# Fitting a minibinder to coenzyme PQQ synthesis protein D

A tryptophan, flanked by a histidine and a lysine, sits on a strand of our target, coenzyme PQQ synthesis protein D from Actinomycetes. What should a 92-residue minibinder offer such a site?

The target sequence: MSLALAAHVSATETEDGGMVLLDGRSGRHWKLNPTGGAILRVLLGEPSQEAAIGVLLRAHPQSAERIPDDVVNLVRTLRDRQLVAS

The starting binder: HVDLEKVFYKFLTLAAEAIAFIRGKPSPLAEFPIDYSKIKNKEDLIKALKKEFEEVKKLFEERKGKMSKENKKEAKKLLKEIEKLIKELENS

Modelled complex:
Amino acid sequence: MSLALAAHVSATETEDGGMVLLDGRSGRHWKLNPTGGAILRVLLGEPSQEAAIGVLLRAHPQSAERIPDDVVNLVRTLRDRQLVAS
Amino acid sequence: HVDLEKVFYKFLTLAAEAIAFIRGKPSPLAEFPIDYSKIKNKEDLIKALKKEFEEVKKLFEERKGKMSKENKKEAKKLLKEIEKLIKELENS
Repeated sequence: MSLALAAHVSATETEDGGMVLLDGRSGRHWKLNPTGGAILRVLLGEPSQEAAIGVLLRAHPQSAERIPDDVVNLVRTLRDRQLVAS
Repeated sequence: HVDLEKVFYKFLTLAAEAIAFIRGKPSPLAEFPIDYSKIKNKEDLIKALKKEFEEVKKLFEERKGKMSKENKKEAKKLLKEIEKLIKELENS
């Protein structure tokens, strides 16, 4: 099951390579740094978290040790804040 | 003239980086309570940015005694950049 932004959330890319998420219900903004933005962009385009990890490992081999944990932790946080669906 | 949305996103970027140094750990995701869709003009934005900047400065004061020398130096640089950004907006 692929990850999607929640219906009330919009995303805008920032010049640093990160993202800003707007939670349209609360009016809160969330800033993803370049690492968080890169992970989320891949997650939104892949059919599963495991597929997204595979893409990130191929694109960032020097970060391979931390990528699985970074993905798991970001997904958990996004879900806890209700910024993503499924 | 001044691009308010560009200033707002630059503020979020600087503030998120400052918070990461203040907490001493990477912060892939940082939360801000400013709803830009409710900002009608430059004065609204200045007020909102100053309010949030005060919160970041408060966090710095609360944690500075526990911060490494390097993180304190980096956080101070970013706080100065935020102050400069707001001052430039005020003078625009």

All structures and outcomes here are computed predictions, untested by experiment. Each candidate makes one or two substitutions in the template, meaning the best binder so far.

## 1. p.Pro28Leu

After p.Pro28Leu, does the binder hold the target more or less avidly? More avidly, the prediction says. This loop position keeps its backbone hydrogen bond with target Asn33, but leucine also reaches target Thr35, Gly36, Asp70 and Leu74, probably covering a patch between helices that proline leaves open. Leu28 enters the template.

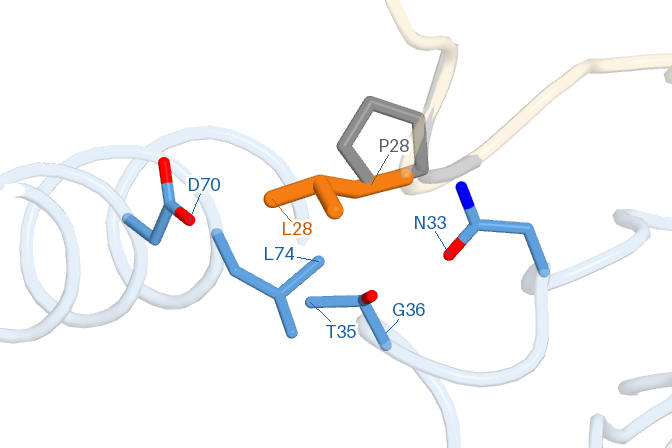
Binder p.Pro28Leu, old side chain gray and new orange, with target Asn33, Thr35, Gly36, Asp70 and Leu74 in blue. Throughout, dashed lines are the polar contacts of just the one model drawn; the text goes by what most predictions agree on, which may be fewer bonds.

## 2. p.Asp35Leu

Is binding enhanced by p.Asp35Leu? No, predicted binding is essentially unaltered. In this loop, leucine touches target Gly27 as aspartate does and adds target Arg28, while binder Ile34 loses its backbone hydrogen bond to target His29. Gain and loss may cancel, and Asp35 stays.

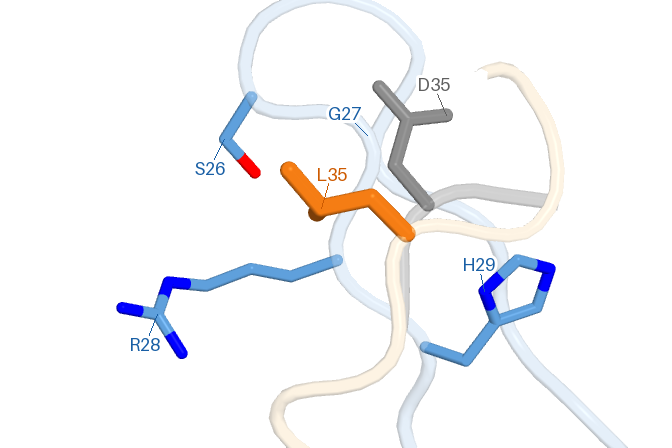
Binder p.Asp35Leu beside target Gly27, Arg28 and His29.

## 3. p.Leu12Tyr

Rank p.Leu12Tyr against the template: which binds more strongly? The template, by a wide computed margin. From the binder's first helix, leucine rests on target Val20. Tyrosine loses that contact and only grazes target His29, and binder Ile34 loses its hydrogen bond. The larger, more polar side chain seems to fit poorly.

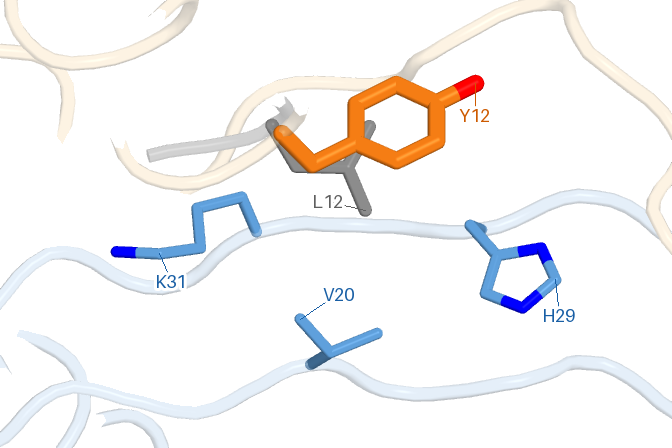
Binder p.Leu12Tyr with target Val20, His29 and Lys31.

## 4. p.Lys6Glu and p.Phe32Arg

What consequence do p.Lys6Glu and p.Phe32Arg have? Predicted binding becomes far weaker. In the template, Lys6 merely brushes target Glu15, while Phe32 pairs its backbone with target His29 and lies against target Lys31. Arginine might repel that lysine, but this candidate cannot be placed reliably on the target, and neither substitution is tested alone.

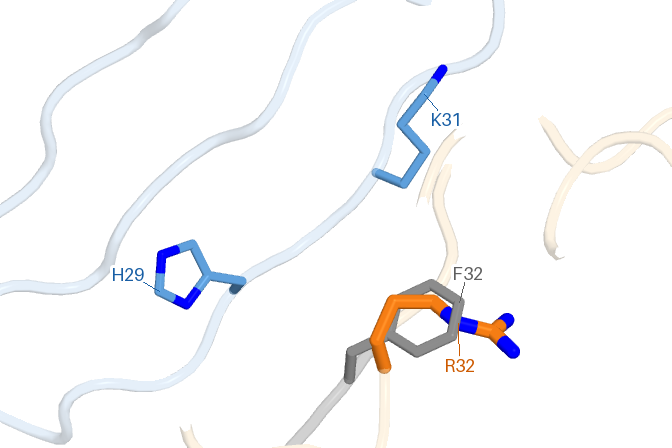
Binder p.Phe32Arg with target His29 and Lys31.

## 5. p.Tyr36Gln

Do we keep or toss p.Tyr36Gln? Keep it; modelled binding improves. Tyrosine in this loop hardly meets target Gly27 and His29. Glutamine settles against target Leu22 and His29 and forms a backbone hydrogen bond with Gly27, though binder Asp35 loses its contact there. A slimmer, flexible side chain may let the loop sit closer. Gln36 joins the template.

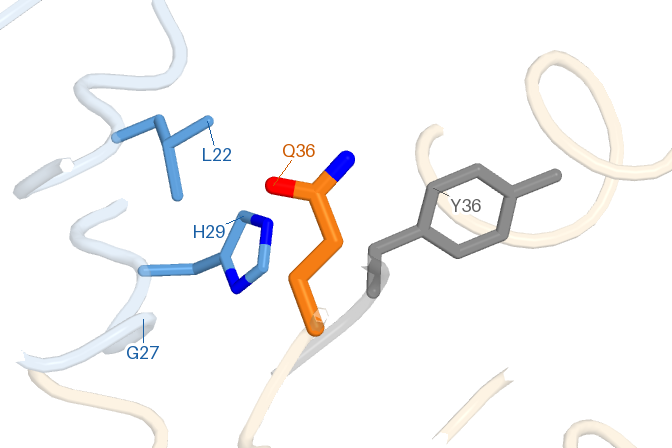
Binder p.Tyr36Gln near target Leu22, Gly27 and His29.

## 6. p.Phe8Gln and p.Phe32Leu

With p.Phe8Gln and p.Phe32Leu, is binding more or less avid? Far less avid, as computed. Gln8, in the first helix, replaces ring packing on target His29 with a hydrogen bond. Binder Leu32 keeps its backbone pairing but misses target Lys31. Binder Ile34 also loses its hydrogen bond, and Gln36 slips off target Leu22. We cannot divide the blame from this pair alone.

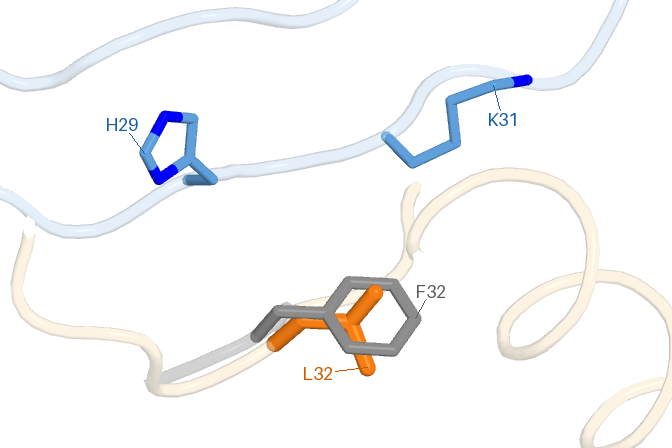
Binder p.Phe32Leu beside target His29 and Lys31.

## 7. p.Glu5Arg

Does p.Glu5Arg enhance binding? No, it is expected to stay about the same. Neither side chain at this first-helix position makes lasting contact with the target, which probably explains why reversing the charge matters so little. The template keeps Glu5.

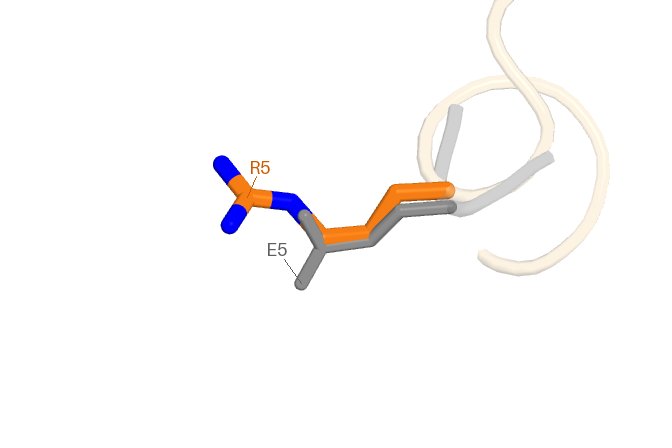
Binder p.Glu5Arg, with no target residue near enough to draw.

## 8. p.Leu28Pro

Which binds more strongly, p.Leu28Pro or the template? The template is predicted to be far stronger. Restoring proline preserves the backbone bond with target Asn33 but gives up target Thr35, Gly36, Asp70 and Leu74, which suggests that leucine's advantage comes from side-chain packing.

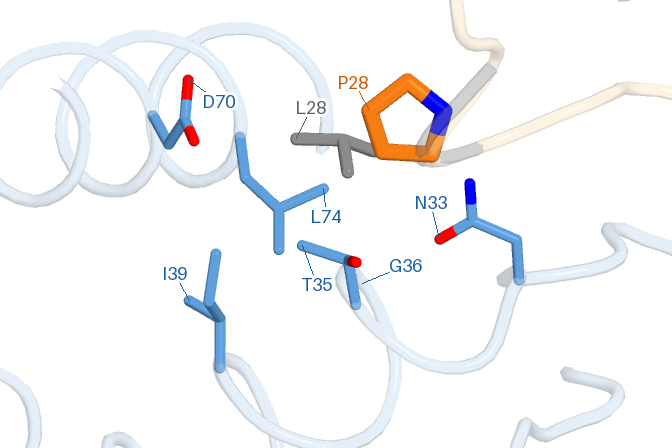
Binder p.Leu28Pro with target Asn33, Thr35, Gly36, Asp70 and Leu74.

## 9. p.Phe32Thr

What does p.Phe32Thr do to binding? It becomes much weaker in the model. Threonine suits strands and keeps the backbone pairing with target His29, yet the contact with target Lys31 disappears, as does binder Ile34's hydrogen bond. A broad ring lying along the lysine's hydrocarbon stem appears to matter.

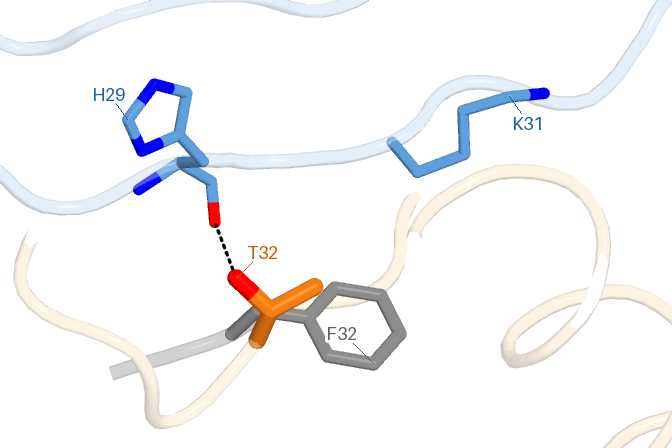
Binder p.Phe32Thr near target His29 and Lys31.

## 10. p.Leu28Trp

Is p.Leu28Trp one to keep or toss? Toss it; predicted binding worsens sharply. Tryptophan retains target Asn33, Asp70 and Leu74 and adds Asn73, but leaves Thr35 and Gly36. Its ring may be too bulky to sit where leucine does. A new salt bridge from binder Glu31 to target Arg81 does not rescue it.

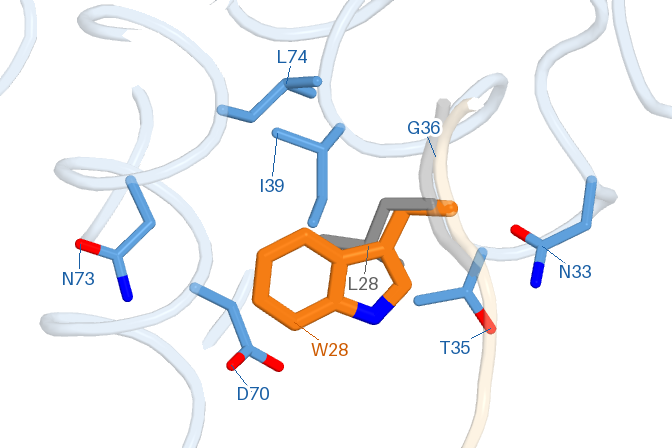
Binder p.Leu28Trp with target Thr35, Gly36, Asp70, Asn73 and Leu74.

## 11. p.Leu29Ile and p.Ala30Gln

After p.Leu29Ile and p.Ala30Gln, does the binder attach more or less avidly? More avidly, by prediction. On the binder's strand, isoleucine keeps leucine's contacts with target Trp30, Leu32 and Thr77 and adds Leu74. Glutamine, like alanine, pairs its backbone with target Lys31. Snugger packing or a greater preference for strand geometry could contribute, but the credit belongs to the pair, and both enter the template.

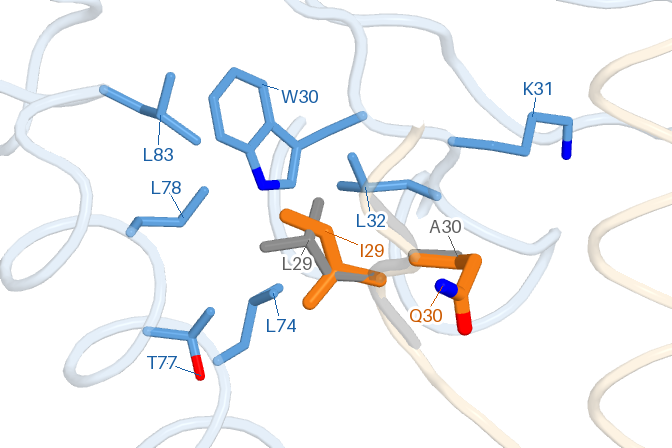
Binder p.Leu29Ile and p.Ala30Gln with target Trp30, Lys31, Leu32, Leu74 and Thr77.

## 12. p.Leu12Ser

Is binding enhanced by p.Leu12Ser? No, it is computed to be greatly diminished. Small, polar serine loses leucine's hold on target Val20 and His29, presumably leaving greasy surface uncovered. Binder Ile34's hydrogen bond goes too, and binder Glu17 comes near the like-charged target Asp16.

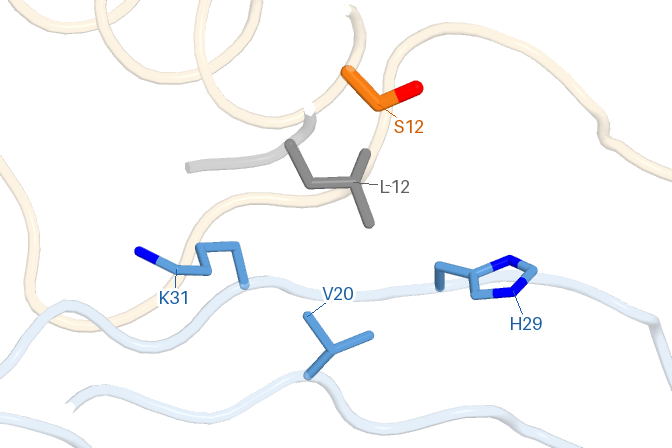
Binder p.Leu12Ser beside target Val20, His29 and Lys31.

## 13. p.Ile29Ser and p.Pro33Val

Set p.Ile29Ser with p.Pro33Val against the template: which binds more strongly? The prediction favors the template. Serine keeps target Leu32 but loses Trp30, Leu74 and Thr77. Valine leans on target Arg28, which proline only skims, while binder Gln36 loses its backbone bond with target Gly27. Lost hydrophobic packing is a plausible cause, though it is not isolated.

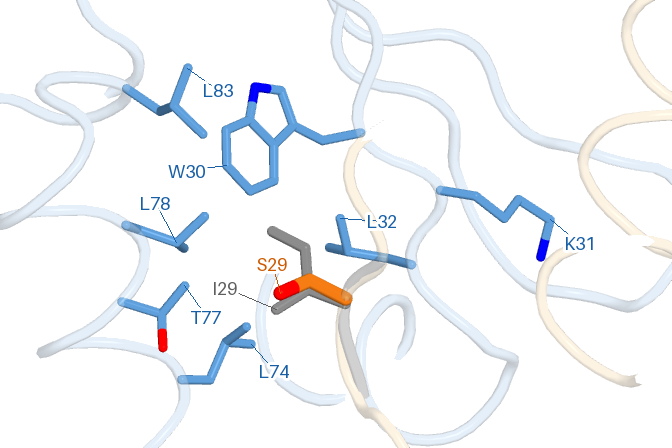
Binder p.Ile29Ser with target Trp30, Leu32, Leu74 and Thr77.

## 14. p.Phe8Glu

What consequence does p.Phe8Glu have? Hardly any for modelled binding. Glutamate trades packing on target His29 for a hydrogen bond, while binder Ile34 gains packing on that histidine and binder Glu31 bridges to target Arg81. These gains may offset the missing ring. The template retains Phe8.

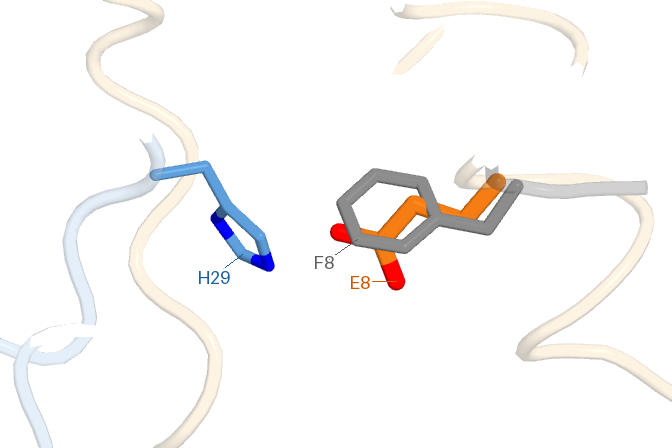
Binder p.Phe8Glu next to target His29.

## 15. p.Ser27Ala and p.Leu28Pro

Do we keep or toss p.Ser27Ala with p.Leu28Pro? Either would do; predicted binding is about unchanged, so the template stands. Both loop positions keep their backbone bonds to target Asn33, and proline again forfeits leucine's packing. Alanine, or the strand substitutions now in the template, may soften that loss, but the contacts do not explain the contrast with candidate 8.

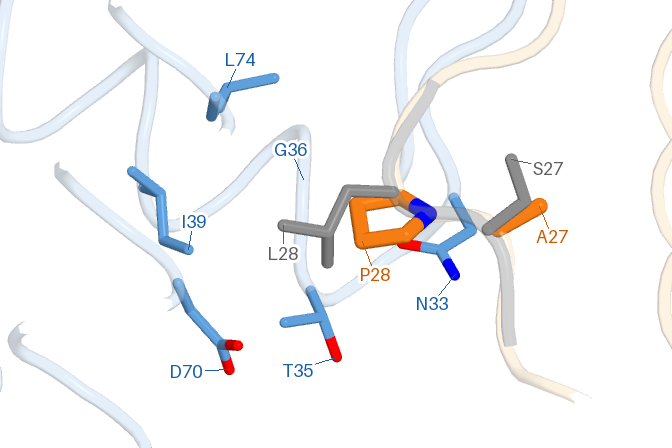
Binder p.Ser27Ala and p.Leu28Pro with target Asn33, Thr35, Gly36, Asp70 and Leu74.

## 16. p.Glu31Asp

After p.Glu31Asp, is binding more or less avid? Less avid, the model suggests. Both acids form a salt bridge with target Arg28 and lie against target Trp30, so the contacts offer no explanation. Perhaps the shorter aspartate reaches less comfortably or suits the binder's strand less well.

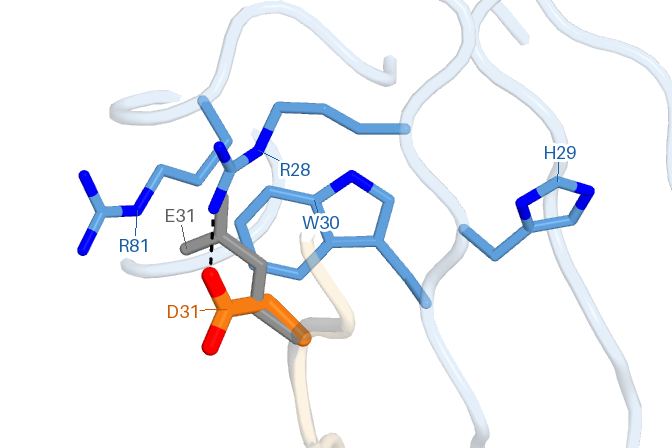
Binder p.Glu31Asp near target Arg28, Trp30 and Arg81.

## 17. p.Ile29Leu and p.Glu31Ile

Do p.Ile29Leu and p.Glu31Ile together enhance binding? No, predicted binding falls steeply. Leucine loses target Leu74, while isoleucine at 31 still touches target Trp30 but cannot form the salt bridge with target Arg28. Either loss, or both, could be responsible.

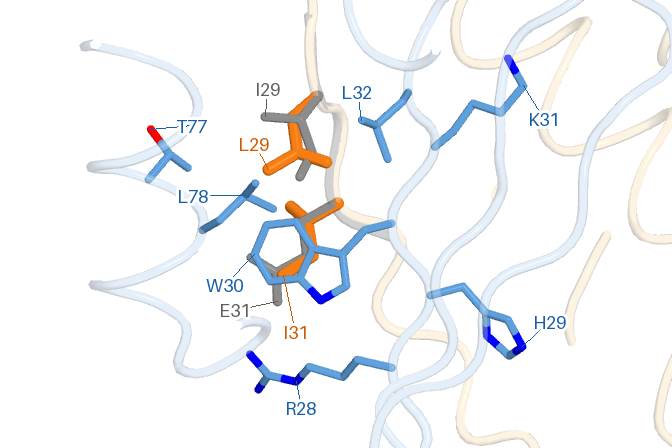
Binder p.Ile29Leu and p.Glu31Ile with target Arg28, Trp30, Leu32 and Thr77.

## 18. p.Ile29Phe

Rank p.Ile29Phe against the template: which is stronger? The template is expected to bind far more strongly. Yet phenylalanine keeps all of isoleucine's partners and adds target Leu78, Arg81 and Leu83, and binder Glu31 gains a salt bridge to that arginine. More contact need not mean better fit; the ring may crowd this pocket.

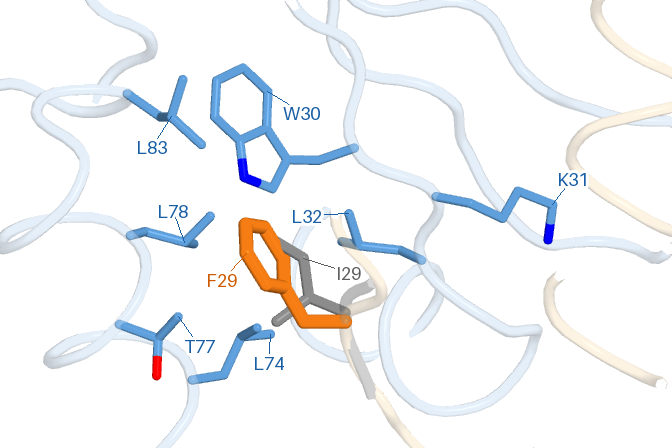
Binder p.Ile29Phe with target Trp30, Leu32, Leu74, Leu78 and Leu83.

## What the target wants

The best design is candidate 11, which carries p.Pro28Leu, p.Leu29Ile, p.Ala30Gln and p.Tyr36Gln and is predicted to bind far better than the start.

Its sequence: HVDLEKVFYKFLTLAAEAIAFIRGKPSLIQEFPIDQSKIKNKEDLIKALKKEFEEVKKLFEERKGKMSKENKKEAKKLLKEIEKLIKELENS

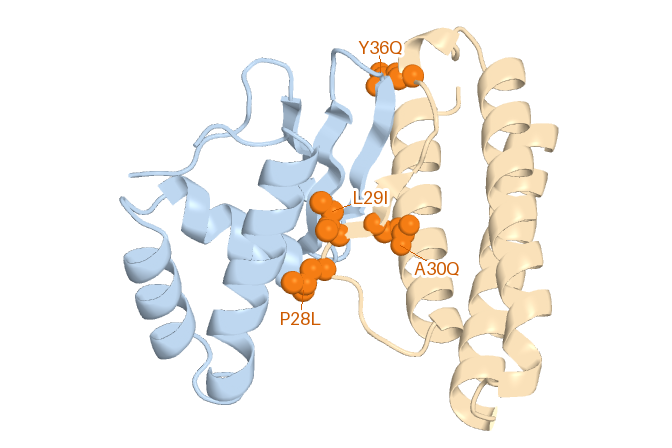
The final complex, target pale blue and binder pale orange, with side chains that differ from the start as orange spheres.

The predictions favor a binder whose backbone pairs with target His29, Lys31 and Asn33, supported by side chains of matching size. Along that stretch they prefer leucine at binder position 28 against the target's helices, isoleucine at 29 (adopted together with Gln30) in the pocket beside target Trp30, glutamate at 31 for target Arg28, and phenylalanine at 32 over target Lys31. Beyond it, they favor binder Leu12 on target Val20 and binder Gln36 against target Leu22 and His29.

Binder positions 5, 8 and 35 tolerate the single substitutions tried. The predictions argue against large rings at 12, 28 and 29, small polar residues at 12, 32 and probably 29, and a shorter acid or, less certainly, an uncharged residue at 31. They also disfavor proline at 28, though not in every setting.